Tuning a nanobody against a bacterial DUF6922 protein

The target is a bacterial DUF6922 domain-containing protein, or possibly one domain of it: MEFNKNLFWDVQVETLDLEKHARFIIERVVSRGNRQDWQLLKRVYGKERIRDEAVRIRSLDKKTVSFLSVYLGLEKAEFRCCS

The starting nanobody, numbered sequentially along its chain: EVQLVESGGGLVQPGGSLRLSCAASGRTSSIADMAWFRQAPGQEREFVAGIILDEDLSLYADSVRGRFTNSRDNSKNTLYLQMNSLRAEDTAVYYCAAAVEDYGTSIHLESIYDYWGQGTLVTVSS

The two are predicted to dock like this:
Amino acid sequence: MEFNKNLFWDVQVETLDLEKHARFIIERVVSRGNRQDWQLLKRVYGKERIRDEAVRIRSLDKKTVSFLSVYLGLEKAEFRCCS
Amino acid sequence: EVQLVESGGGLVQPGGSLRLSCAASGRTSSIADMAWFRQAPGQEREFVAGIILDEDLSLYADSVRGRFTNSRDNSKNTLYLQMNSLRAEDTAVYYCAAAVEDYGTSIHLESIYDYWGQGTLVTVSS
Repeated sequence: MEFNKNLFWDVQVETLDLEKHARFIIERVVSRGNRQDWQLLKRVYGKERIRDEAVRIRSLDKKTVSFLSVYLGLEKAEFRCCS
Repeated sequence: EVQLVESGGGLVQPGGSLRLSCAASGRTSSIADMAWFRQAPGQEREFVAGIILDEDLSLYADSVRGRFTNSRDNSKNTLYLQMNSLRAEDTAVYYCAAAVEDYGTSIHLESIYDYWGQGTLVTVSS
């Protein structure tokens, strides 16, 4: 499975591991990815894994938090970024 | 507290290589992120490379990606920066920094770092 490579301009892409780096990949896709990247993210990780990682991301913009809140069925206060 | 000591700076010709070391001591188990920054004379300090320790994932500034590589020793108390294909514009004082909170993809931000080393000078000149 291949995410859009220009999401990962600051890493050596061959070092990315879908399981080990899930939080980093999820953060990058929800913050900067297009619709195709988002659909792939859901297929790769599933809703439950996305929820578990997304609530732990320290920095997300307001638009992204609002989107995830609706998708995941969570209150904004449940996100680490929104303390 | 945490203390950071950089070493390995020096004078090198363009195209050459250097390896910087950042030795961490003190409460090193509290460190979540580490990074290298650099400052050339008259310039703002800029991000060079960083590592998210619990993911063991390195991020690089665009200007150094492919030429510089982070690595760590087995004890994880020492961060290395292997600098290859050095250019004149790489001349700067290089600083090691450590943060106790994990900031993920935001590790390029200078403001998140709680501890800083003294710096080590790298000069790239023919």

All structures and binding outcomes here are computed, and none has been measured.

The first mutant is L59W. In the binder's CDR2 loop, L59 rests against the target's D10, V11 and F24. Is the mutant predicted to be a stronger or a weaker binder than the starting design, our running best?

Result: Much weaker. The model finds no convincing way to seat it on the target. Tryptophan is probably too bulky for the space leucine fills.

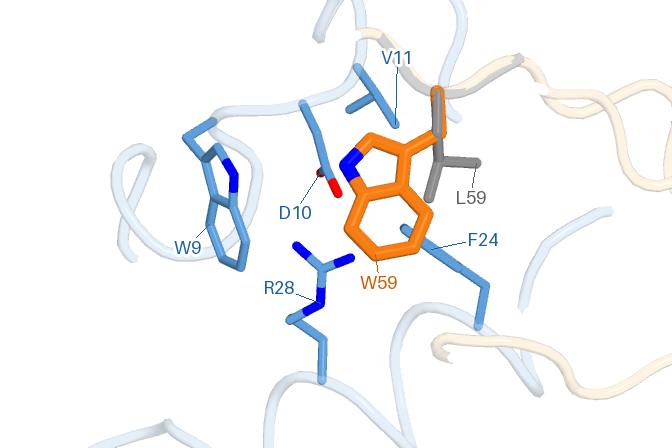
L59W laid onto the earlier design's pose near target D10, V11 and F24, with the old side chain gray, the new one orange and target residues blue. The close-ups each come from a single predicted structure, whose polar contacts are dashed; some don't hold up in repeat predictions, and the text doesn't count them.

Y103W+T105S changes CDR3, where Y103 lies against target R58, and T105 touches target F24, E27 and R28 and hydrogen-bonds to E27. What is the predicted verdict?

Result: Strongly beneficial, and this becomes the running best. W103 still lies against R58, while S105 hydrogen-bonds to both E27 and R28. Binder S106 also gains a hydrogen bond to target S59. The smaller serine may fit better beside the charged pair, but this mutant alone cannot apportion the credit.

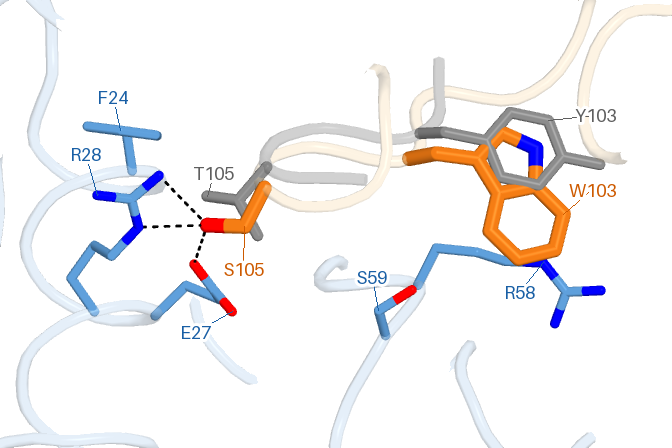
Y103W+T105S near target F24, E27, R28, R58 and S59.

In CDR3, E101 forms a salt bridge with target R80, and S105 has its hydrogen bonds to E27 and R28. Is it true that E101S+S105N is predicted to bind more poorly than the running best?

Result: Yes, it is. S101 only grazes R58, and binder S106 loses its bond to target S59. N105 keeps both hydrogen bonds and adds packing. The lost salt bridge or the larger residue at 105 could be responsible.

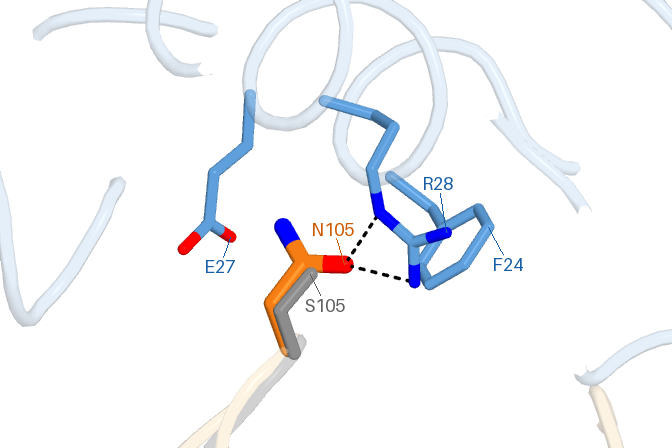
S105N beside target F24, E27 and R28.

L57, in CDR2, nestles among the target's V11, L16, H21 and F24. What is the predicted binding outcome of L57M?

Result: A reduction. Methionine reaches the same residues, though binder S106 again loses its hydrogen bond. The contacts offer no clear cause, but branched leucine may fill this greasy patch better than a flexible chain does.

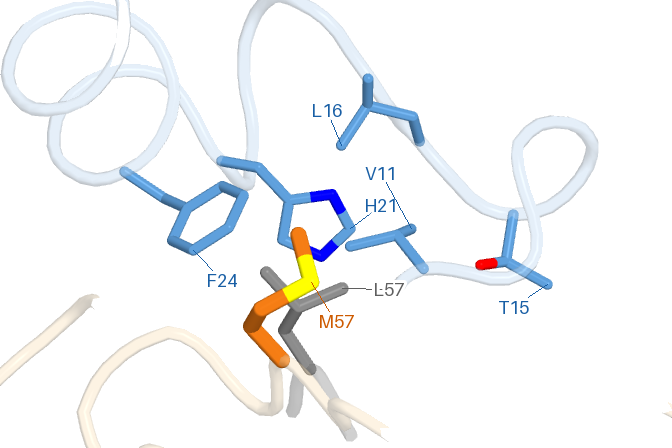
L57M among target V11, L16, H21 and F24.

L59Y replaces the binder leucine that sits on target D10, V11 and F24. Should we expect a stronger or a weaker binder than the running best?

Result: A far weaker one is predicted, with no reliable docking arrangement. Like tryptophan, tyrosine probably brings a ring this spot cannot accommodate.

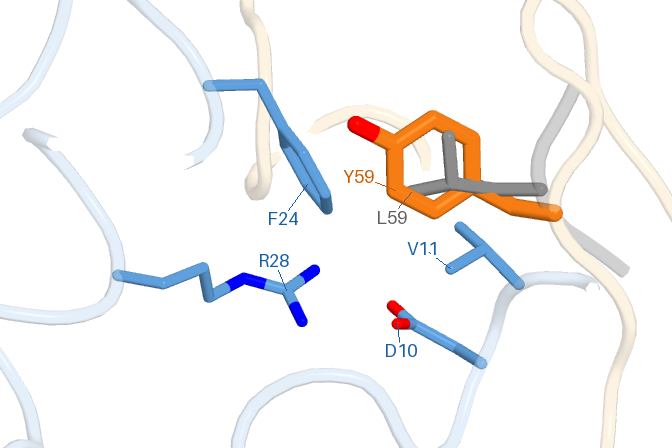
L59Y near target D10, V11, F24 and R28.

E55, in CDR2, leans on target H21, hydrogen-bonds to it through the backbone, and also bonds to the backbone of target F24. What is the computed verdict on E55Q?

Result: Beneficial, so it joins the running best. Glutamine keeps those contacts and adds packing against target R23, while binder W103 gains a backbone hydrogen bond to target S59. A neutral amide may suit a spot against the target's backbone better than a charge that is costly to strip of water.

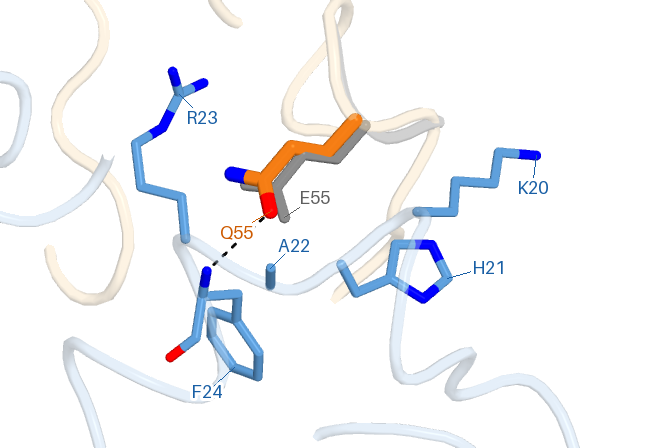
E55Q beside target H21, R23 and F24.

W103Y restores the original tyrosine where tryptophan now covers target R58 and makes a backbone hydrogen bond to target S59. Is predicted binding poorer than in the running best?

Result: No, it is comparable, and W103 stays. Tyrosine keeps both contacts and adds a hydrogen bond to R58. Either ring seems to serve, which suggests that T105S supplied much of the earlier gain.

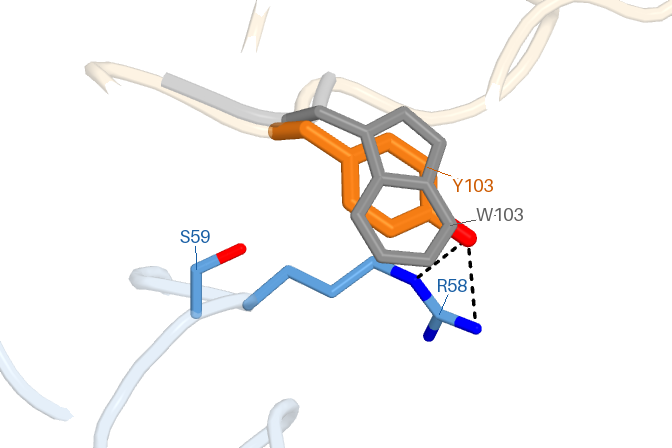
W103Y beside target R58 and S59.

W103E puts an acid in place of that same ring on target R58. What does the model predict for binding?

Result: A large reduction. E103 forms a salt bridge with R58 and a hydrogen bond to target S59, but the packing against R58 disappears. A broad aromatic face against the arginine appears to be worth more here than an opposite charge.

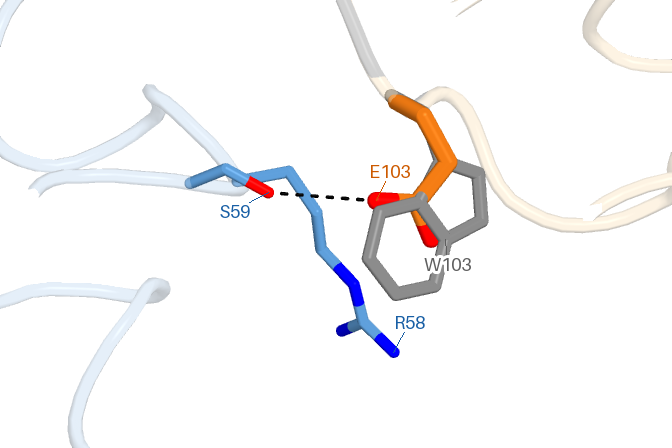
W103E beside target R58 and S59.

In the running best, binder E101 lies against target R58 and forms a salt bridge with it. Is E101K predicted to make a stronger or a weaker binder?

Result: A stronger one, and the mutation is carried forward. K101 still packs against R58, despite bringing like charges together. Binder D102 gains a backbone hydrogen bond to R58, and binder L57 regains a contact with target V11. Charge pairing does not explain this, though the loop may settle into a better position.

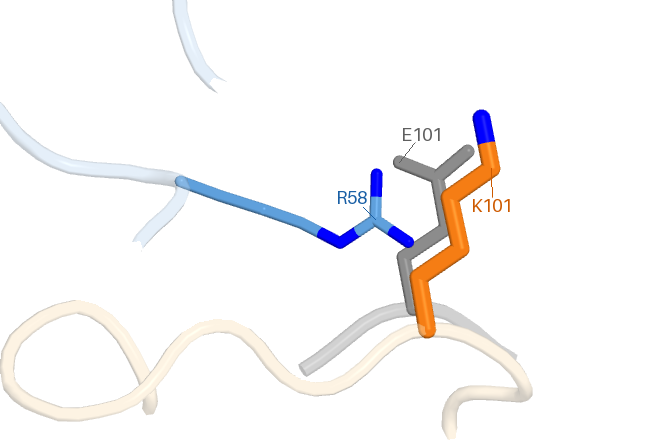
E101K next to target R58.

K101E+D102E changes the lysine beside target R58 and its CDR3 neighbour D102, which has a salt bridge to target R23 and the backbone bond to R58. What is the predicted verdict?

Result: Detrimental. Both glutamates form salt bridges, E101 with R58 and E102 with R23, but the backbone bond is gone, as is the bond from binder S106. Undoing E101K could account for the drop, so the effect of D102E is uncertain.

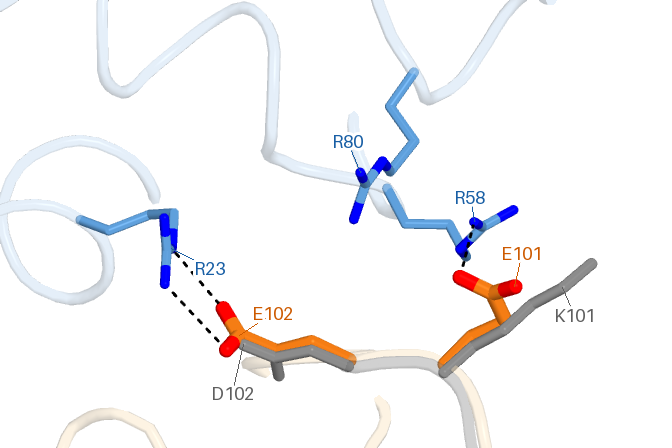
K101E+D102E near target R23, R58 and R80.

S106G removes the CDR3 hydroxyl at a position that hydrogen-bonds to target S59. Is this mutant expected to bind more poorly than the running best?

Result: No, predicted binding is similar, and S106 is kept. Glycine makes no lasting contact, while binder H108 picks up packing and a hydrogen bond with target D10. The serine's bond looks dispensable, or perhaps the new contact compensates.

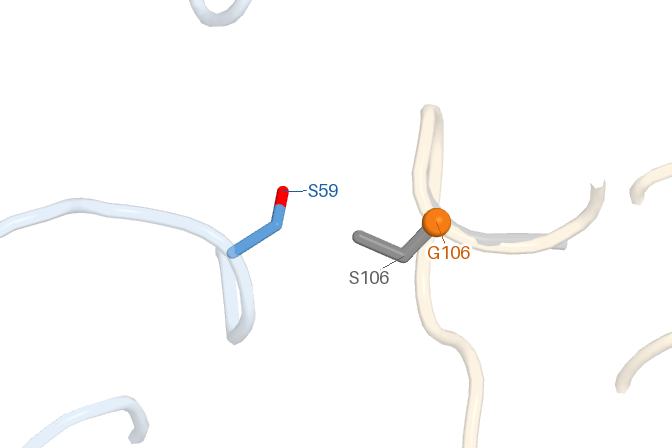
S106G near target S59.

L57I+K101I alters the binder leucine among target V11, L16, H21 and F24, along with the lysine against target R58. What is the computed outcome?

Result: A large reduction. Both isoleucines keep their predecessors' packing partners, yet binder D102 and S105 lose backbone hydrogen bonds to target R58 and E27. Isoleucine branches close to the backbone and might distort either loop, but neither mutation can be singled out.

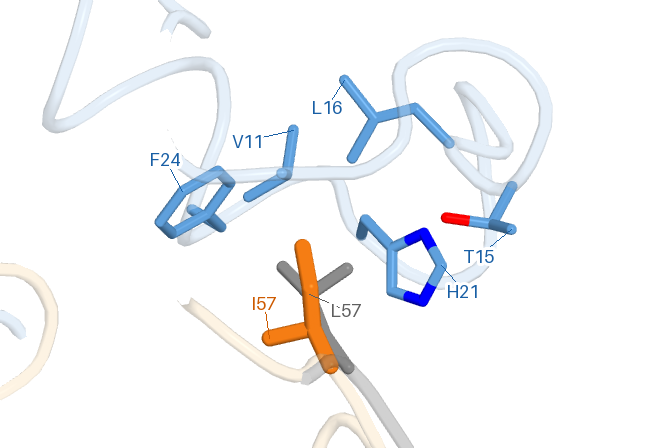
L57I among target V11, L16, H21 and F24.

L59T tries a smaller, more polar residue in place of the binder leucine on target D10, V11 and F24. Is the prediction a stronger or a weaker binder?

Result: A much weaker one. Threonine touches the same residues, but binder L57 slips off V11 and binder D102 loses its backbone bond to target R58. Taken with the aromatic mutants, this suggests the site needs both leucine's size and its hydrophobicity.

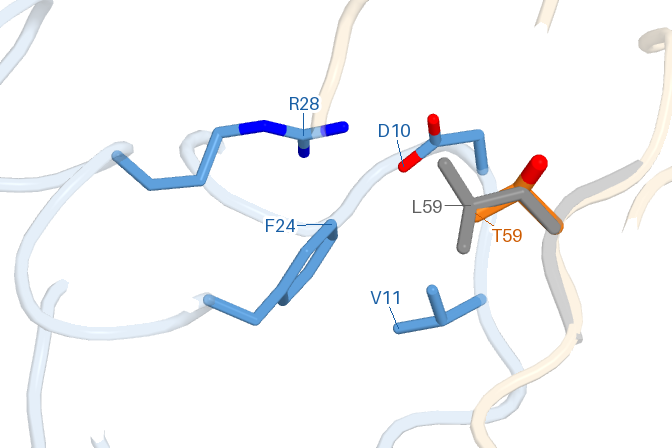
L59T near target D10, V11, F24 and R28.

D54, in CDR2, forms a salt bridge with target R23. What is the predicted verdict on D54G?

Result: Neutral, and the running best is unchanged. Glycine has no persistent contact with the target. The bridge may matter little because binder D102 also pairs with R23.

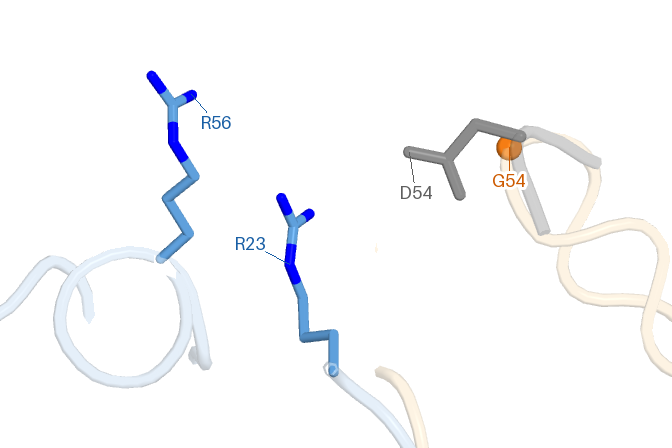
D54G near target R23 and R56.

The binder's S58, in CDR2, only brushes target D10 and V11. Is it true that S58W is predicted to bind more poorly than the running best?

Result: Yes, far more poorly. Tryptophan hardly reaches the target either, while binder D56 and L59 lose packing against target K20 and V11. The damage is probably indirect, with the large ring disturbing the stretch that carries both leucines.

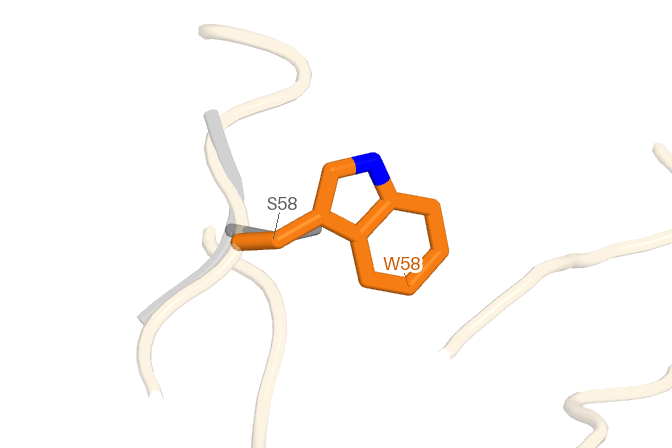
S58W, with no target residue close enough to be drawn.

W103Y+S106G changes the ring on target R58 together with the serine bonded to target S59. What binding outcome does the model give?

Result: No meaningful shift, so neither mutation is adopted. Y103 keeps the packing on R58 and the backbone bond to S59, while G106 just skims S59. The pair seems as well tolerated as each mutation alone, probably because an aromatic ring still covers the arginine.

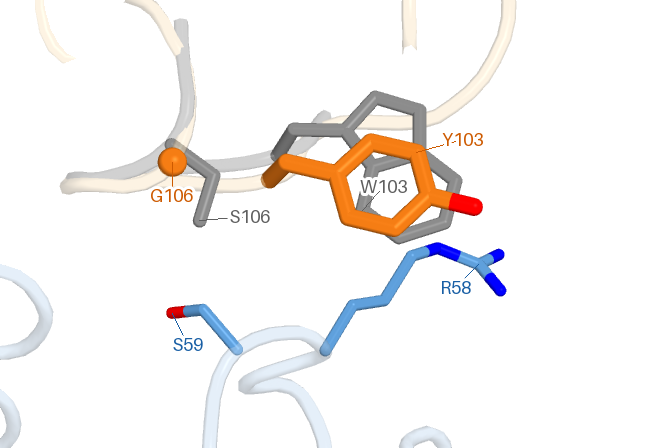
W103Y+S106G beside target R58 and S59.

D56Y+L59H changes CDR2, where D56 packs and forms a salt bridge with target K20, and L59 sits on target D10, V11 and F24. Is predicted binding stronger or weaker than in the running best?

Result: Far weaker, with no trustworthy model of the complex. A polar ring at binder position 59 would fit the earlier losses there, but removing the K20 salt bridge may contribute too.

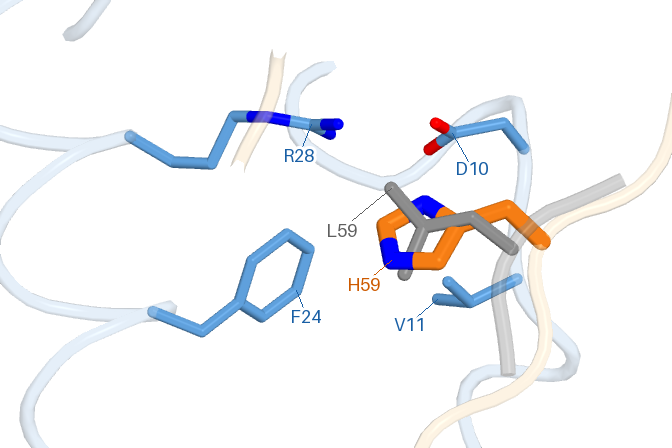
L59H near target D10, V11, F24 and R28.

D102F+W103E replaces the aspartate that holds target R23 and the R58 backbone contact, plus the tryptophan lying on R58. What is the computed verdict?

Result: Strongly detrimental. F102 packs against target S59, and E103 takes over the R23 salt bridge while touching R58. Both backbone hydrogen bonds from these positions are lost. W103E was already costly alone, and a ring next door apparently cannot make up for it.

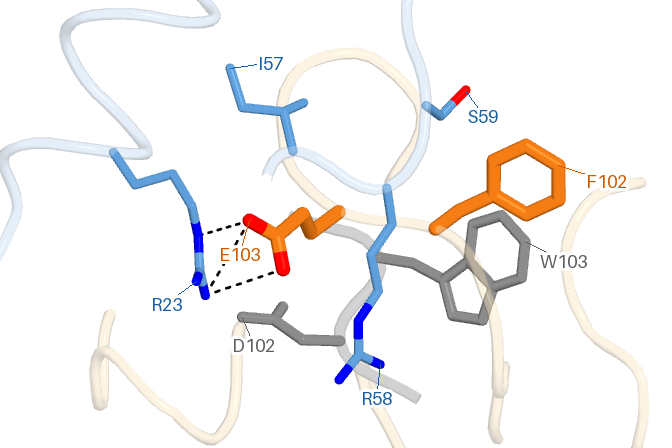
D102F+W103E near target R23, I57, R58 and S59.

The best design overall carries E55Q+E101K+Y103W+T105S. It has a confidently modelled interface and is predicted to bind far better than the start.

Its sequence is: EVQLVESGGGLVQPGGSLRLSCAASGRTSSIADMAWFRQAPGQEREFVAGIILDQDLSLYADSVRGRFTNSRDNSKNTLYLQMNSLRAEDTAVYYCAAAVKDWGSSIHLESIYDYWGQGTLVTVSS

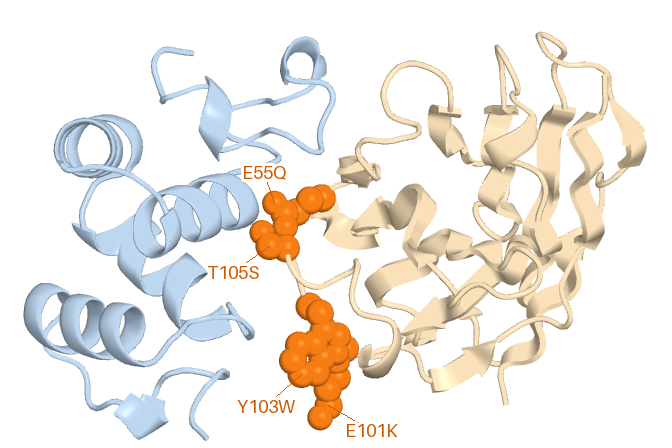
The final complex, with the target pale blue, the binder pale orange and the side chains that differ from the start as orange spheres.

For this target, the predictions favor leucines at binder positions 57 and 59, covering the patch around target V11, L16, H21 and F24. Position 59 looks especially strict, since both larger rings and the smaller threonine fare badly. Nearby, they favor neutral glutamine at 55 and serine over a bulky ring at 58. Binder D56 pairs with target K20, and framework residues Y60 and R65 hold target D10 and W9, though none of these was tested alone.

In CDR3, the predictions favor tryptophan or tyrosine at 103 against target R58, lysine over glutamate at 101, and probably a small serine at 105 to bond with target E27 and R28. Aspartate at 102 is sensible to keep, while the side chains at 54 and 106 look optional. Above all, avoid trading close packing for a salt bridge: acids aimed at target R58 form the expected pairs, yet give weaker predicted binding.